Designing a small binder for an MmcQ-like protein

The target is an MmcQ-like protein from Gammaproteobacteria, and the sequence used here may be one domain of it.

Target sequence: MEQVHLEHYLHNLKAAQQDYPFGPDVLVYKVMGKMFALLTKNEAGCSVNLKAQPSDVEVLVDEFMAISPGYHMNKRHWITVKLKGDVPAGMIENLAGQSYALVVSKLTKKLQLELDELAYIGKE

The binder is a 63-residue miniprotein that meets the target with two helices.

Starting binder sequence: QEEFEEALRDLIGFMIEMGRAILRYLRRRAERSESPEEFEEEVRRRIRSSLEVFLDLLEDALD

Co-folded model of the target and the binder:
Amino acid sequence: MEQVHLEHYLHNLKAAQQDYPFGPDVLVYKVMGKMFALLTKNEAGCSVNLKAQPSDVEVLVDEFMAISPGYHMNKRHWITVKLKGDVPAGMIENLAGQSYALVVSKLTKKLQLELDELAYIGKE
Amino acid sequence: QEEFEEALRDLIGFMIEMGRAILRYLRRRAERSESPEEFEEEVRRRIRSSLEVFLDLLEDALD
């Protein structure tokens, strides 16, 4: 999967905001102030850290060579996905969408309602 | 206990790595900045945003 494609996908998620507090090589994606994706580019390639259910983390890491427990993150709740590897691009998008949904589910009820009002048709 | 120590060690490593990245970036910005007020605000914003990321990760590690 190409980095630019994933950046566009992440940026187009409802109310998603991109920032680079650590400089241009590390992109942070937040929804309502909470991080749901961290995209890193270095000489080894491009990878994205995504939130996942703990049970899903175990399965994904076991099934895919390109997926590992979250680099520098809580390995129970985060995965690291290399954009080039055995994970199809469509699956990377699905994992990113699931990370977004998990973070949204932990927002306050007020923020969730505010977010829903922006998305007339976009139910799960 | 071992899981918490590993998670904390990971977070500390991340903070060190990202802290170096912030310092490199801000040093370049300081060299190009024409306004002390704009540079100071940029520093504050980036430090605030960085701390928010670190706190999010810490909360996940404590869960």

The site combines strands and loops. The target's strands supply hydrophobic V26, V28, M35, L38 and W78, along with charged D19, K30, K34 and K51. One loop runs from Y20 to D25 and includes F22, while another runs from Y71 to K75.

All structures and binding effects here are computed, and none is an experimental finding. Each step makes two substitutions in the binder and is compared with the best design so far, initially the starting one.

Step 1. Would V53→I and D63→Q be likely to compromise the binder's hold on the target?

Prediction: Unlikely; the hold probably stays the same. In the second helix, I53 keeps valine's packing against target F22, V28 and M35 and also reaches K30. At the binder's tail, Q63 loses a hydrogen bond involving the backbone with target R76. Neither substitution is kept.

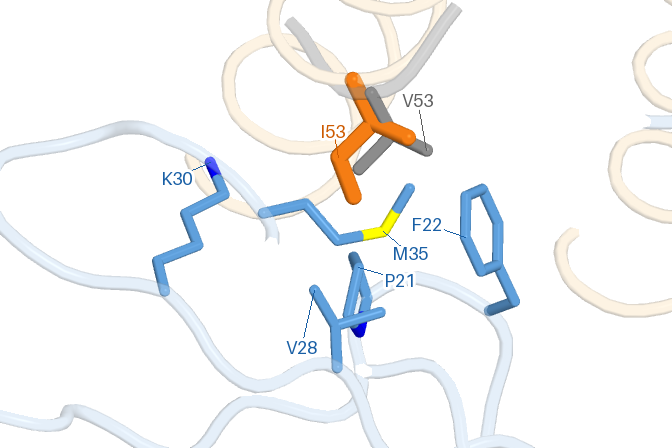
V53→I beside target F22, V28, K30 and M35, with the old side chain in gray, the new in orange and target residues in blue. Throughout, dashed lines are the polar contacts of just the one model drawn; the text counts only contacts that most of the models share.

Step 2. Do G13→N and F54→L strengthen the modelled hold?

Prediction: No, binding stays roughly where it was. N13, in the first helix, rests against target H72, which glycine only grazes, while the smaller L54 gives up phenylalanine's contact with target F22. A gain may offset a loss, or neither may matter much. The starting design stays.

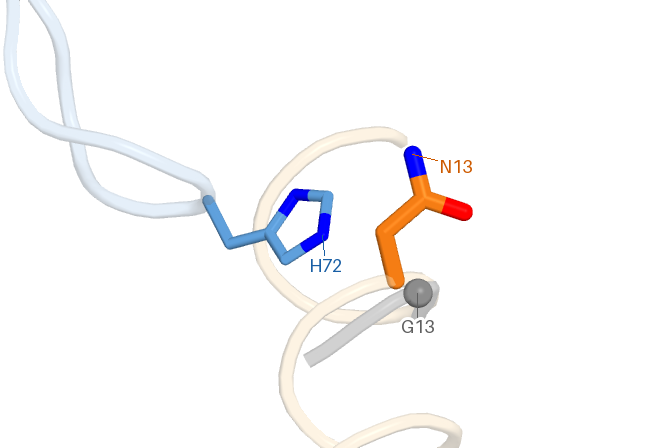
G13→N beside target H72.

Step 3. If the binder acquires S50→A and D60→E, which way does binding move?

Prediction: Probably nowhere. A50 lies against target F22 just as serine does. The longer E60 retains the salt bridge to target K51 and the hydrogen bond to W78, trading a backbone-mediated bond with N74 for packing on W78. The pair is set aside.

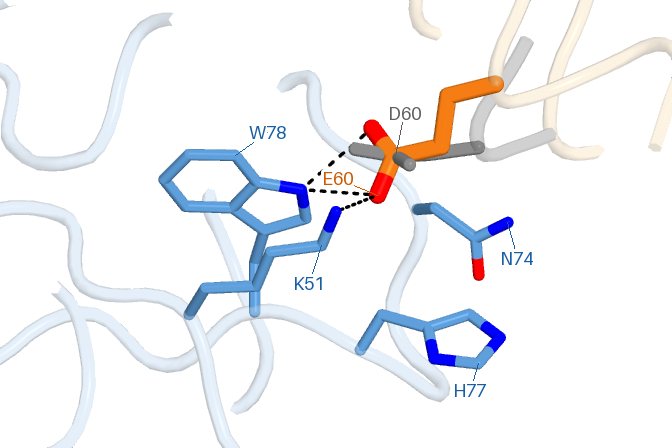
D60→E with target K51, N74, H77 and W78.

Step 4. Do E6→K and D10→L leave predicted binding better or worse?

Prediction: Worse. Both positions in the first helix lie near target K75: D10 forms a salt bridge with it and also contacts target H72, while E6 only brushes K75. The variant has no reliably placed complex, so its contacts are unknown. Removing two acids and adding a positive charge near a lysine may be unfavorable. Both are discarded.

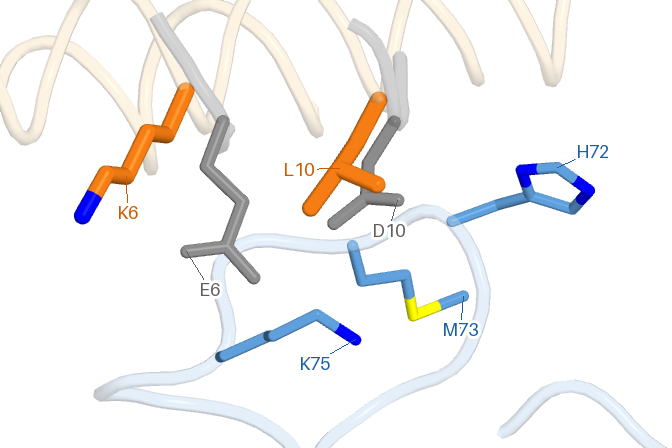
D10→L and E6→K with target H72, M73 and K75.

Step 5. Are E59→R and D63→F likely to loosen the binder's grip?

Prediction: Unlikely; the grip is about the same. R59 brings a positive charge close to target K34, and F63 finds no lasting partner where aspartate bonds with target R76. These peripheral positions seem tolerant, but neither change is adopted.

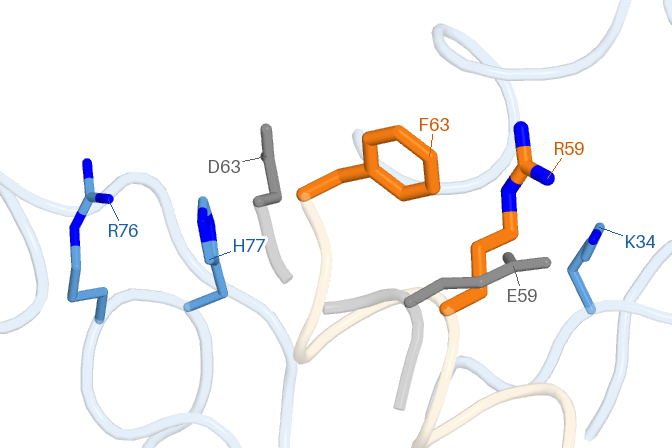
E59→R and D63→F with target K34, R76 and H77.

Step 6. Do E17→D and D63→S make the modelled binding stronger?

Prediction: No, it remains about level. The shorter D17 still hydrogen-bonds to target H72, while S63 only skims target R76 and H77. Three different replacements at the tail have now passed without evident cost, suggesting that D63 contributes little. The starting design remains the reference.

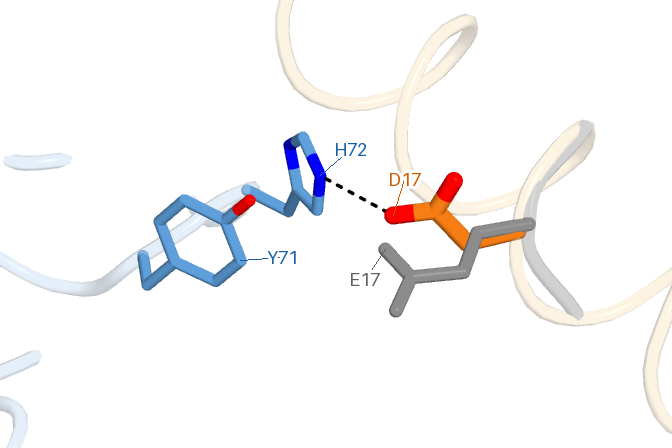
E17→D beside target Y71 and H72.

Step 7. Suppose the binder takes on A21→R and S49→A. In which direction does binding go?

Prediction: Upward, most likely. Alanine at binder position 21 hardly reaches target F22, whereas arginine's long side chain lies against both F22 and V26. A49 loses serine's hydrogen bond to target D19 but still sits on target P21. Fuller coverage of the hydrophobic surface could explain the gain, though the two effects cannot be separated. Both are carried forward.

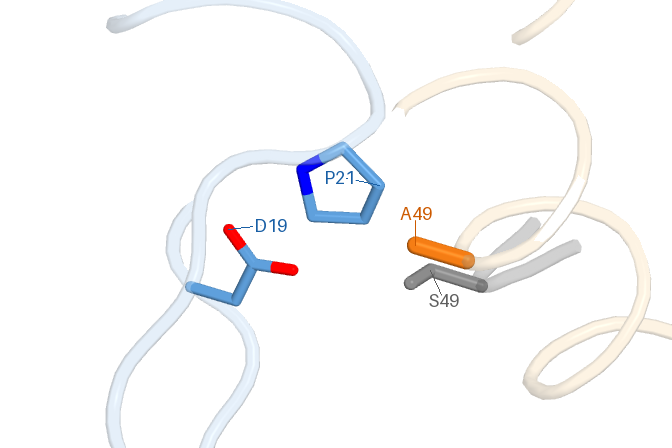
S49→A beside target D19 and P21.

Step 8. With M18→D and D56→M, is the modelled hold better or worse than that of the best design so far?

Prediction: Much worse. M18 packs against target F22 and V26, and D56 touches target K34 while hydrogen-bonding to the backbone of M35. The variant yields no trustworthy bound arrangement. Plausibly, each position gets the chemistry suited to the other: a charge lands on a hydrophobic patch, and methionine replaces a good hydrogen-bond acceptor. Both are dropped.

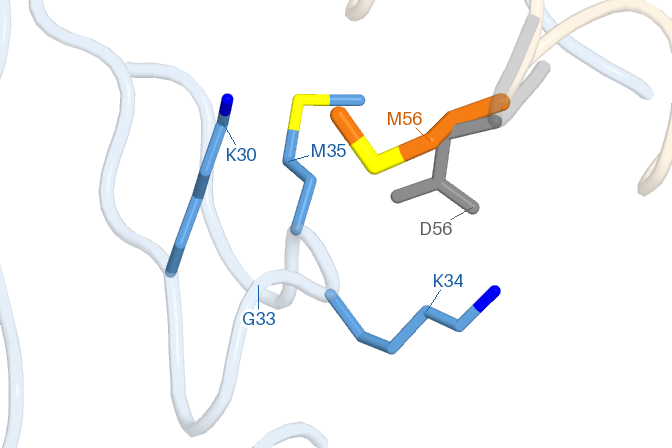
D56→M with target K30, G33, K34 and M35.

Step 9. Would D10→S and I22→L be likely to compromise the hold?

Prediction: Unlikely; it would probably tighten. S10 stays against target H72 and M73 but gives up the salt bridge to K75, so that bridge appears dispensable. Binder L22 packs on target F22 as isoleucine does, and their backbones now share a hydrogen bond. Leucine also suits a helix better than isoleucine, which may help. Both join the best design so far.

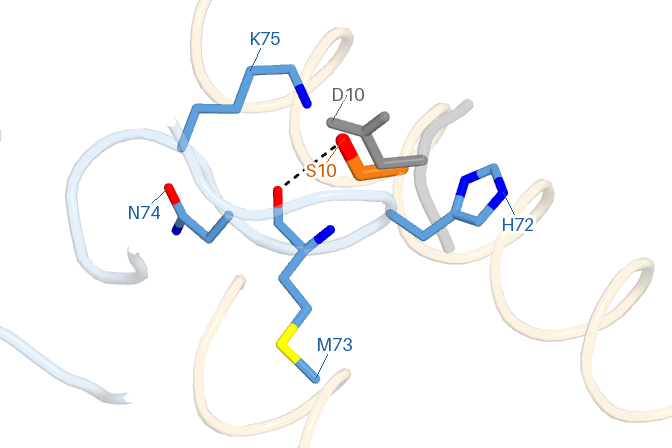
D10→S with target H72, M73, N74 and K75.

Step 10. Do R24→A and E52→D strengthen the predicted interaction?

Prediction: No, it changes little. Binder position 24 has no regular target contact with either side chain. D52, one carbon shorter than glutamate, loses the salt bridge to target K30, apparently at little cost. Neither is retained.

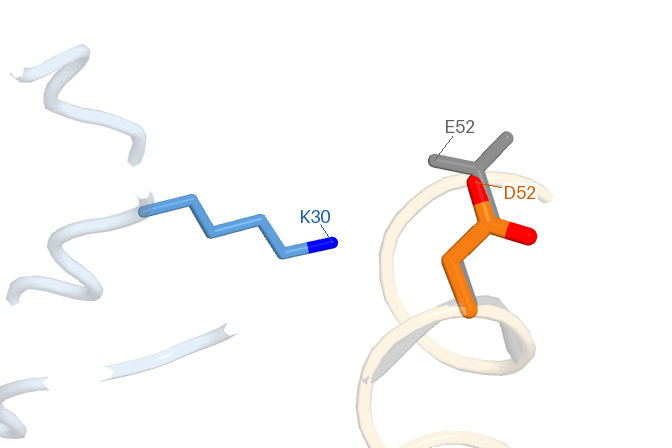
E52→D beside target K30.

Step 11. If the best design so far acquires M18→Y and D60→E, where does binding head?

Prediction: Most likely upward. Y18 keeps methionine's contacts with target F22 and V26 and extends to L38, while binder F14 gains contact with target M73. E60 holds the salt bridge to target K51, though the hydrogen bond to W78 is absent here. D60→E belongs to a neutral pair in step 3, so the broad tyrosine ring is the likelier contributor, but this is an inference. Both are kept.

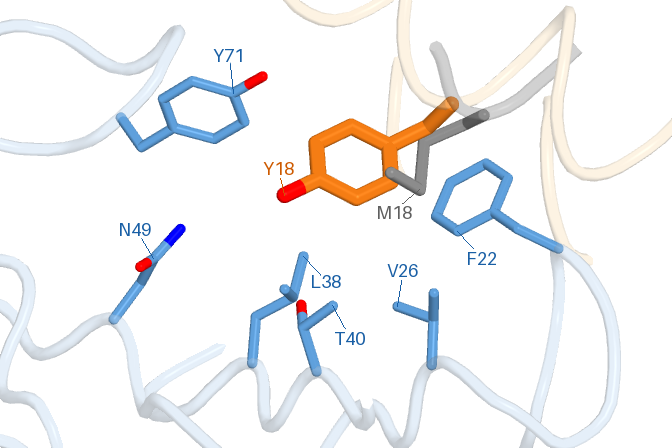
M18→Y with target F22, V26, L38, T40, N49 and Y71.

Step 12. Do S10→G and D56→E leave the modelled binding better or worse?

Prediction: Neither; it looks about equal. G10 loses serine's packing on target M73 and its hydrogen bond to that residue's backbone. E56 keeps the bond to the target M35 backbone and adds packing on M35, but no longer forms a salt bridge with K34. Gains and losses may cancel, and the pair is not adopted.

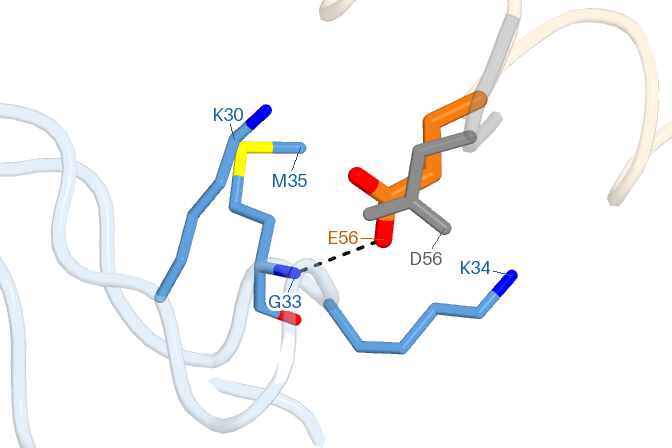
D56→E with target K30, G33, K34 and M35.

Step 13. Would Y18→F and R46→E be expected to compromise the binder's hold?

Prediction: Yes, probably. F18 touches the same target residues as tyrosine: F22, V26 and L38. E46 still leans on target Y20, but loses arginine's hydrogen bond to its backbone and the salt bridge to target D19. Putting an acid near D19 is the more evident problem, although the missing tyrosine hydroxyl could also matter. Y18 and R46 stay.

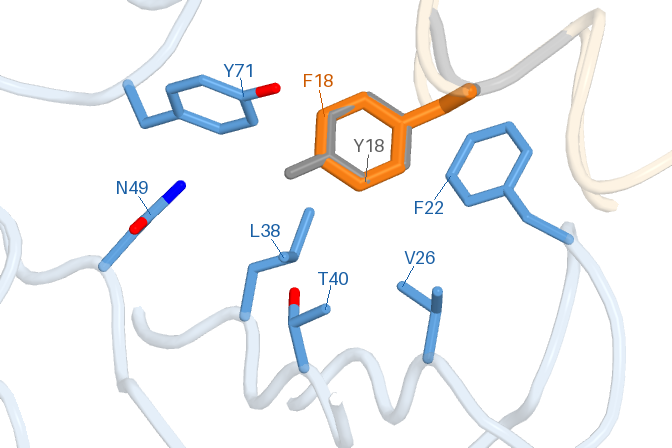
Y18→F with target F22, V26, L38, T40, N49 and Y71.

Step 14. Do F14→Y and R21→T reinforce the modelled hold?

Prediction: No, binding gets much weaker. F14 nestles among target F22, L38, H72 and M73, whereas Y14 keeps only F22 and H72, and binder Y18 also loses L38. T21 touches target F22 but lacks the reach of arginine, which loosely brushes V26 and T40 to N42 as well. The added hydroxyl at position 14 may disturb a snug hydrophobic fit, though the threonine could share the blame. Neither is kept.

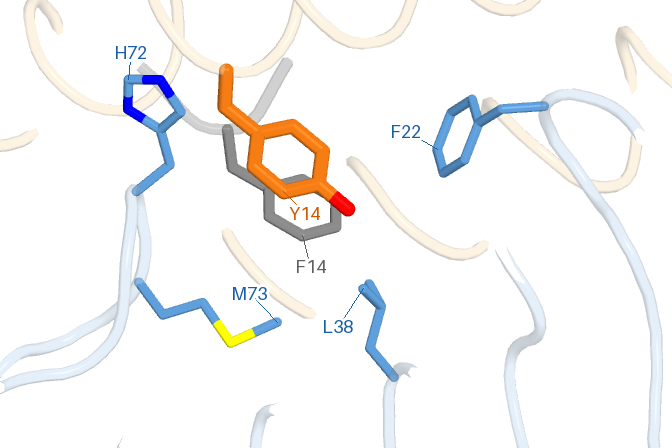
F14→Y among target F22, L38, H72 and M73.

Step 15. Given Y18→H and E60→F, which way would binding shift?

Prediction: Downward, most likely. The smaller, more polar H18 keeps target F22 and V26 but misses L38. F60 lies against target K51, N74 and H77, yet cannot replace glutamate's salt bridge to K51. Either loss could account for the decline, and the best design so far is unchanged.

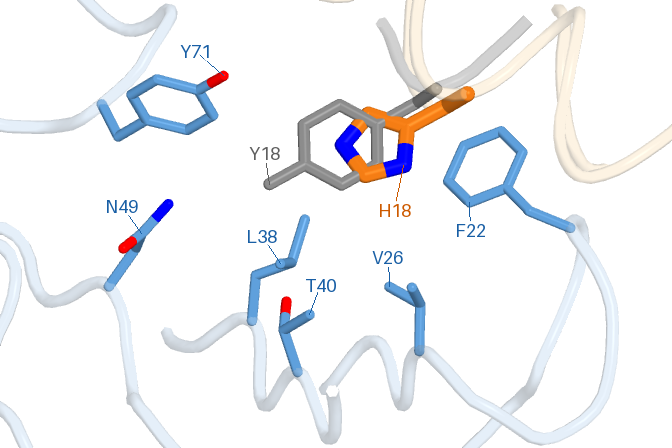
Y18→H with target F22, V26, L38, T40, N49 and Y71.

Step 16. Is predicted binding better or worse after G13→P and S50→D?

Prediction: Far worse. P13 makes contact with target H72, but proline lacks the backbone NH needed within a helix and may distort it. S50 fits against target P21 and F22, whereas D50 keeps only F22 and brings a charge to that nonpolar surface. Binder V53 also loses target P21. Both substitutions are rejected.

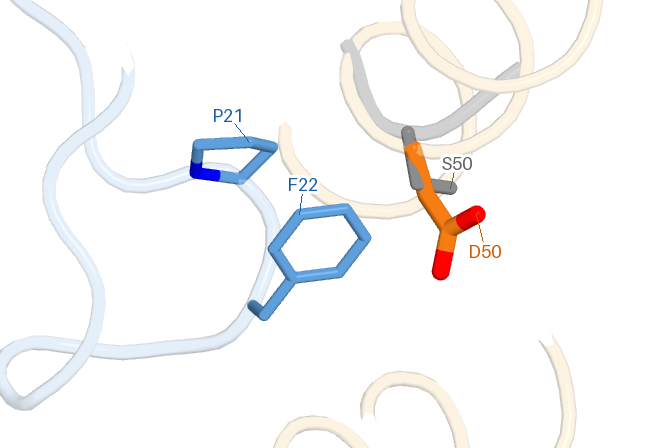
S50→D beside target P21 and F22.

Step 17. Are Q1→S and D56→E likely to weaken the binder's grip?

Prediction: Unlikely; the grip would probably tighten. Binder position 1 has no stable target contact before or after. As in step 12, E56 trades the salt bridge with target K34 for packing on M35 and keeps the bond to its backbone, while binder Y18 gains a hydrogen bond to target T40. The difference may be that S10 is preserved this time, though an indirect effect of S1 cannot be excluded. Both are carried forward.

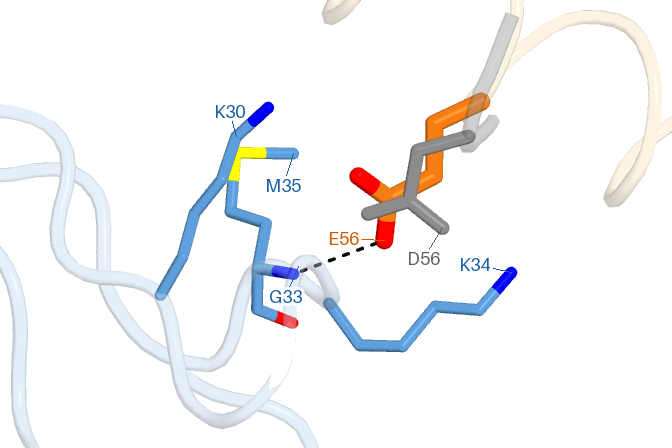
D56→E with target K30, G33, K34 and M35.

Step 18. Do S50→F and L57→Y give a stronger modelled hold?

Prediction: No, it becomes much weaker. F50 touches target F22 but loses P21. Y57 leaves target M35, keeps M73, and packs on H72 while hydrogen-bonding to its backbone. Across the interface, binder F14 and Y18 both lose target L38, suggesting that the added bulk displaces the first helix. S50 and L57 remain.

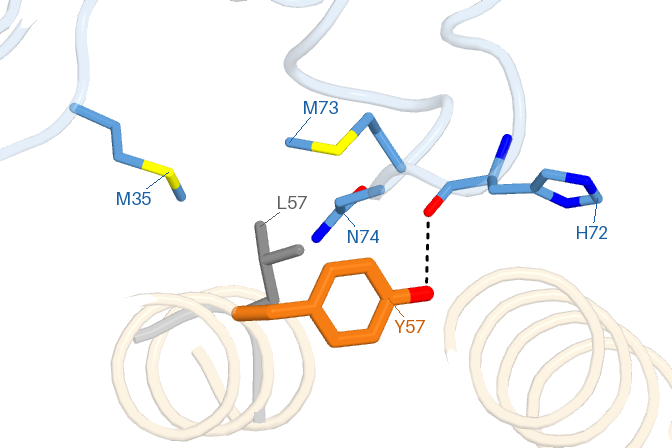
L57→Y with target M35, H72, M73 and N74.

Step 19. If G13→H and E42→I are introduced, in which direction does binding move?

Prediction: Probably nowhere; it stays flat. H13 rests on target H72, much as asparagine does in step 2, again without an evident benefit. I42, in the second helix, loses glutamate's faint contact with target Y20. Neither is adopted.

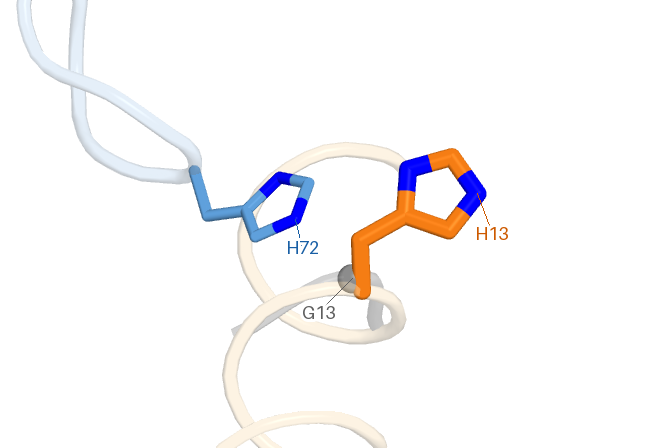
G13→H beside target H72.

The best design overall comes from step 17 and is predicted to bind far better than the starting one, with a confidently modelled interface. It carries Q1→S, D10→S, M18→Y, A21→R, I22→L, S49→A, D56→E and D60→E.

Final binder sequence: SEEFEEALRSLIGFMIEYGRRLLRYLRRRAERSESPEEFEEEVRRRIRASLEVFLELLEEALD

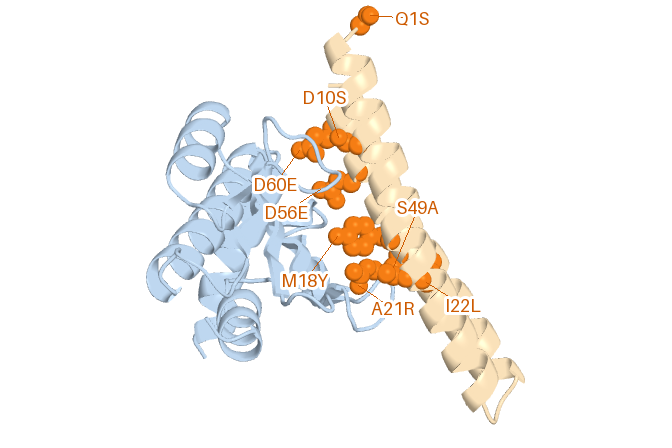
The whole final complex, with the target in pale blue, the binder in pale orange and side chains that differ from the start as orange spheres.

What does this target want from a binder? Since every step changes two residues, individual preferences are inferences, but the predictions favor a close hydrophobic fit around target F22. Binder F14, Y18, L22, V53 and F54 surround it, with phenylalanine at 14 and a large aromatic ring at 18 also reaching target L38. Leucine at 57 bridges target M35 and M73. Small, uncharged residues suit binder positions 49 and 50 against target P21, and serine suits position 10 beside target H72 and M73.

Around this core, the predictions favor long polar side chains. Binder R46 engages target D19 and the Y20 backbone, and R21 hydrogen-bonds to target N42 and the K41 backbone in the final model. On the acidic side, binder E56 meets the target M35 backbone, and E60 meets target K51 and W78. Binder positions 24, 52, 59 and 63 appear more forgiving.

The changes to avoid, judging from the pairs predicted to bind worse, are acids at binder positions 18, 46 or 50, proline at 13, tyrosine at 14, bulky rings at 50 and 57, and nonpolar replacements for the acids at 56 and 60. The same caution applies to histidine at 18, threonine at 21, and lysine at 6 combined with leucine at 10.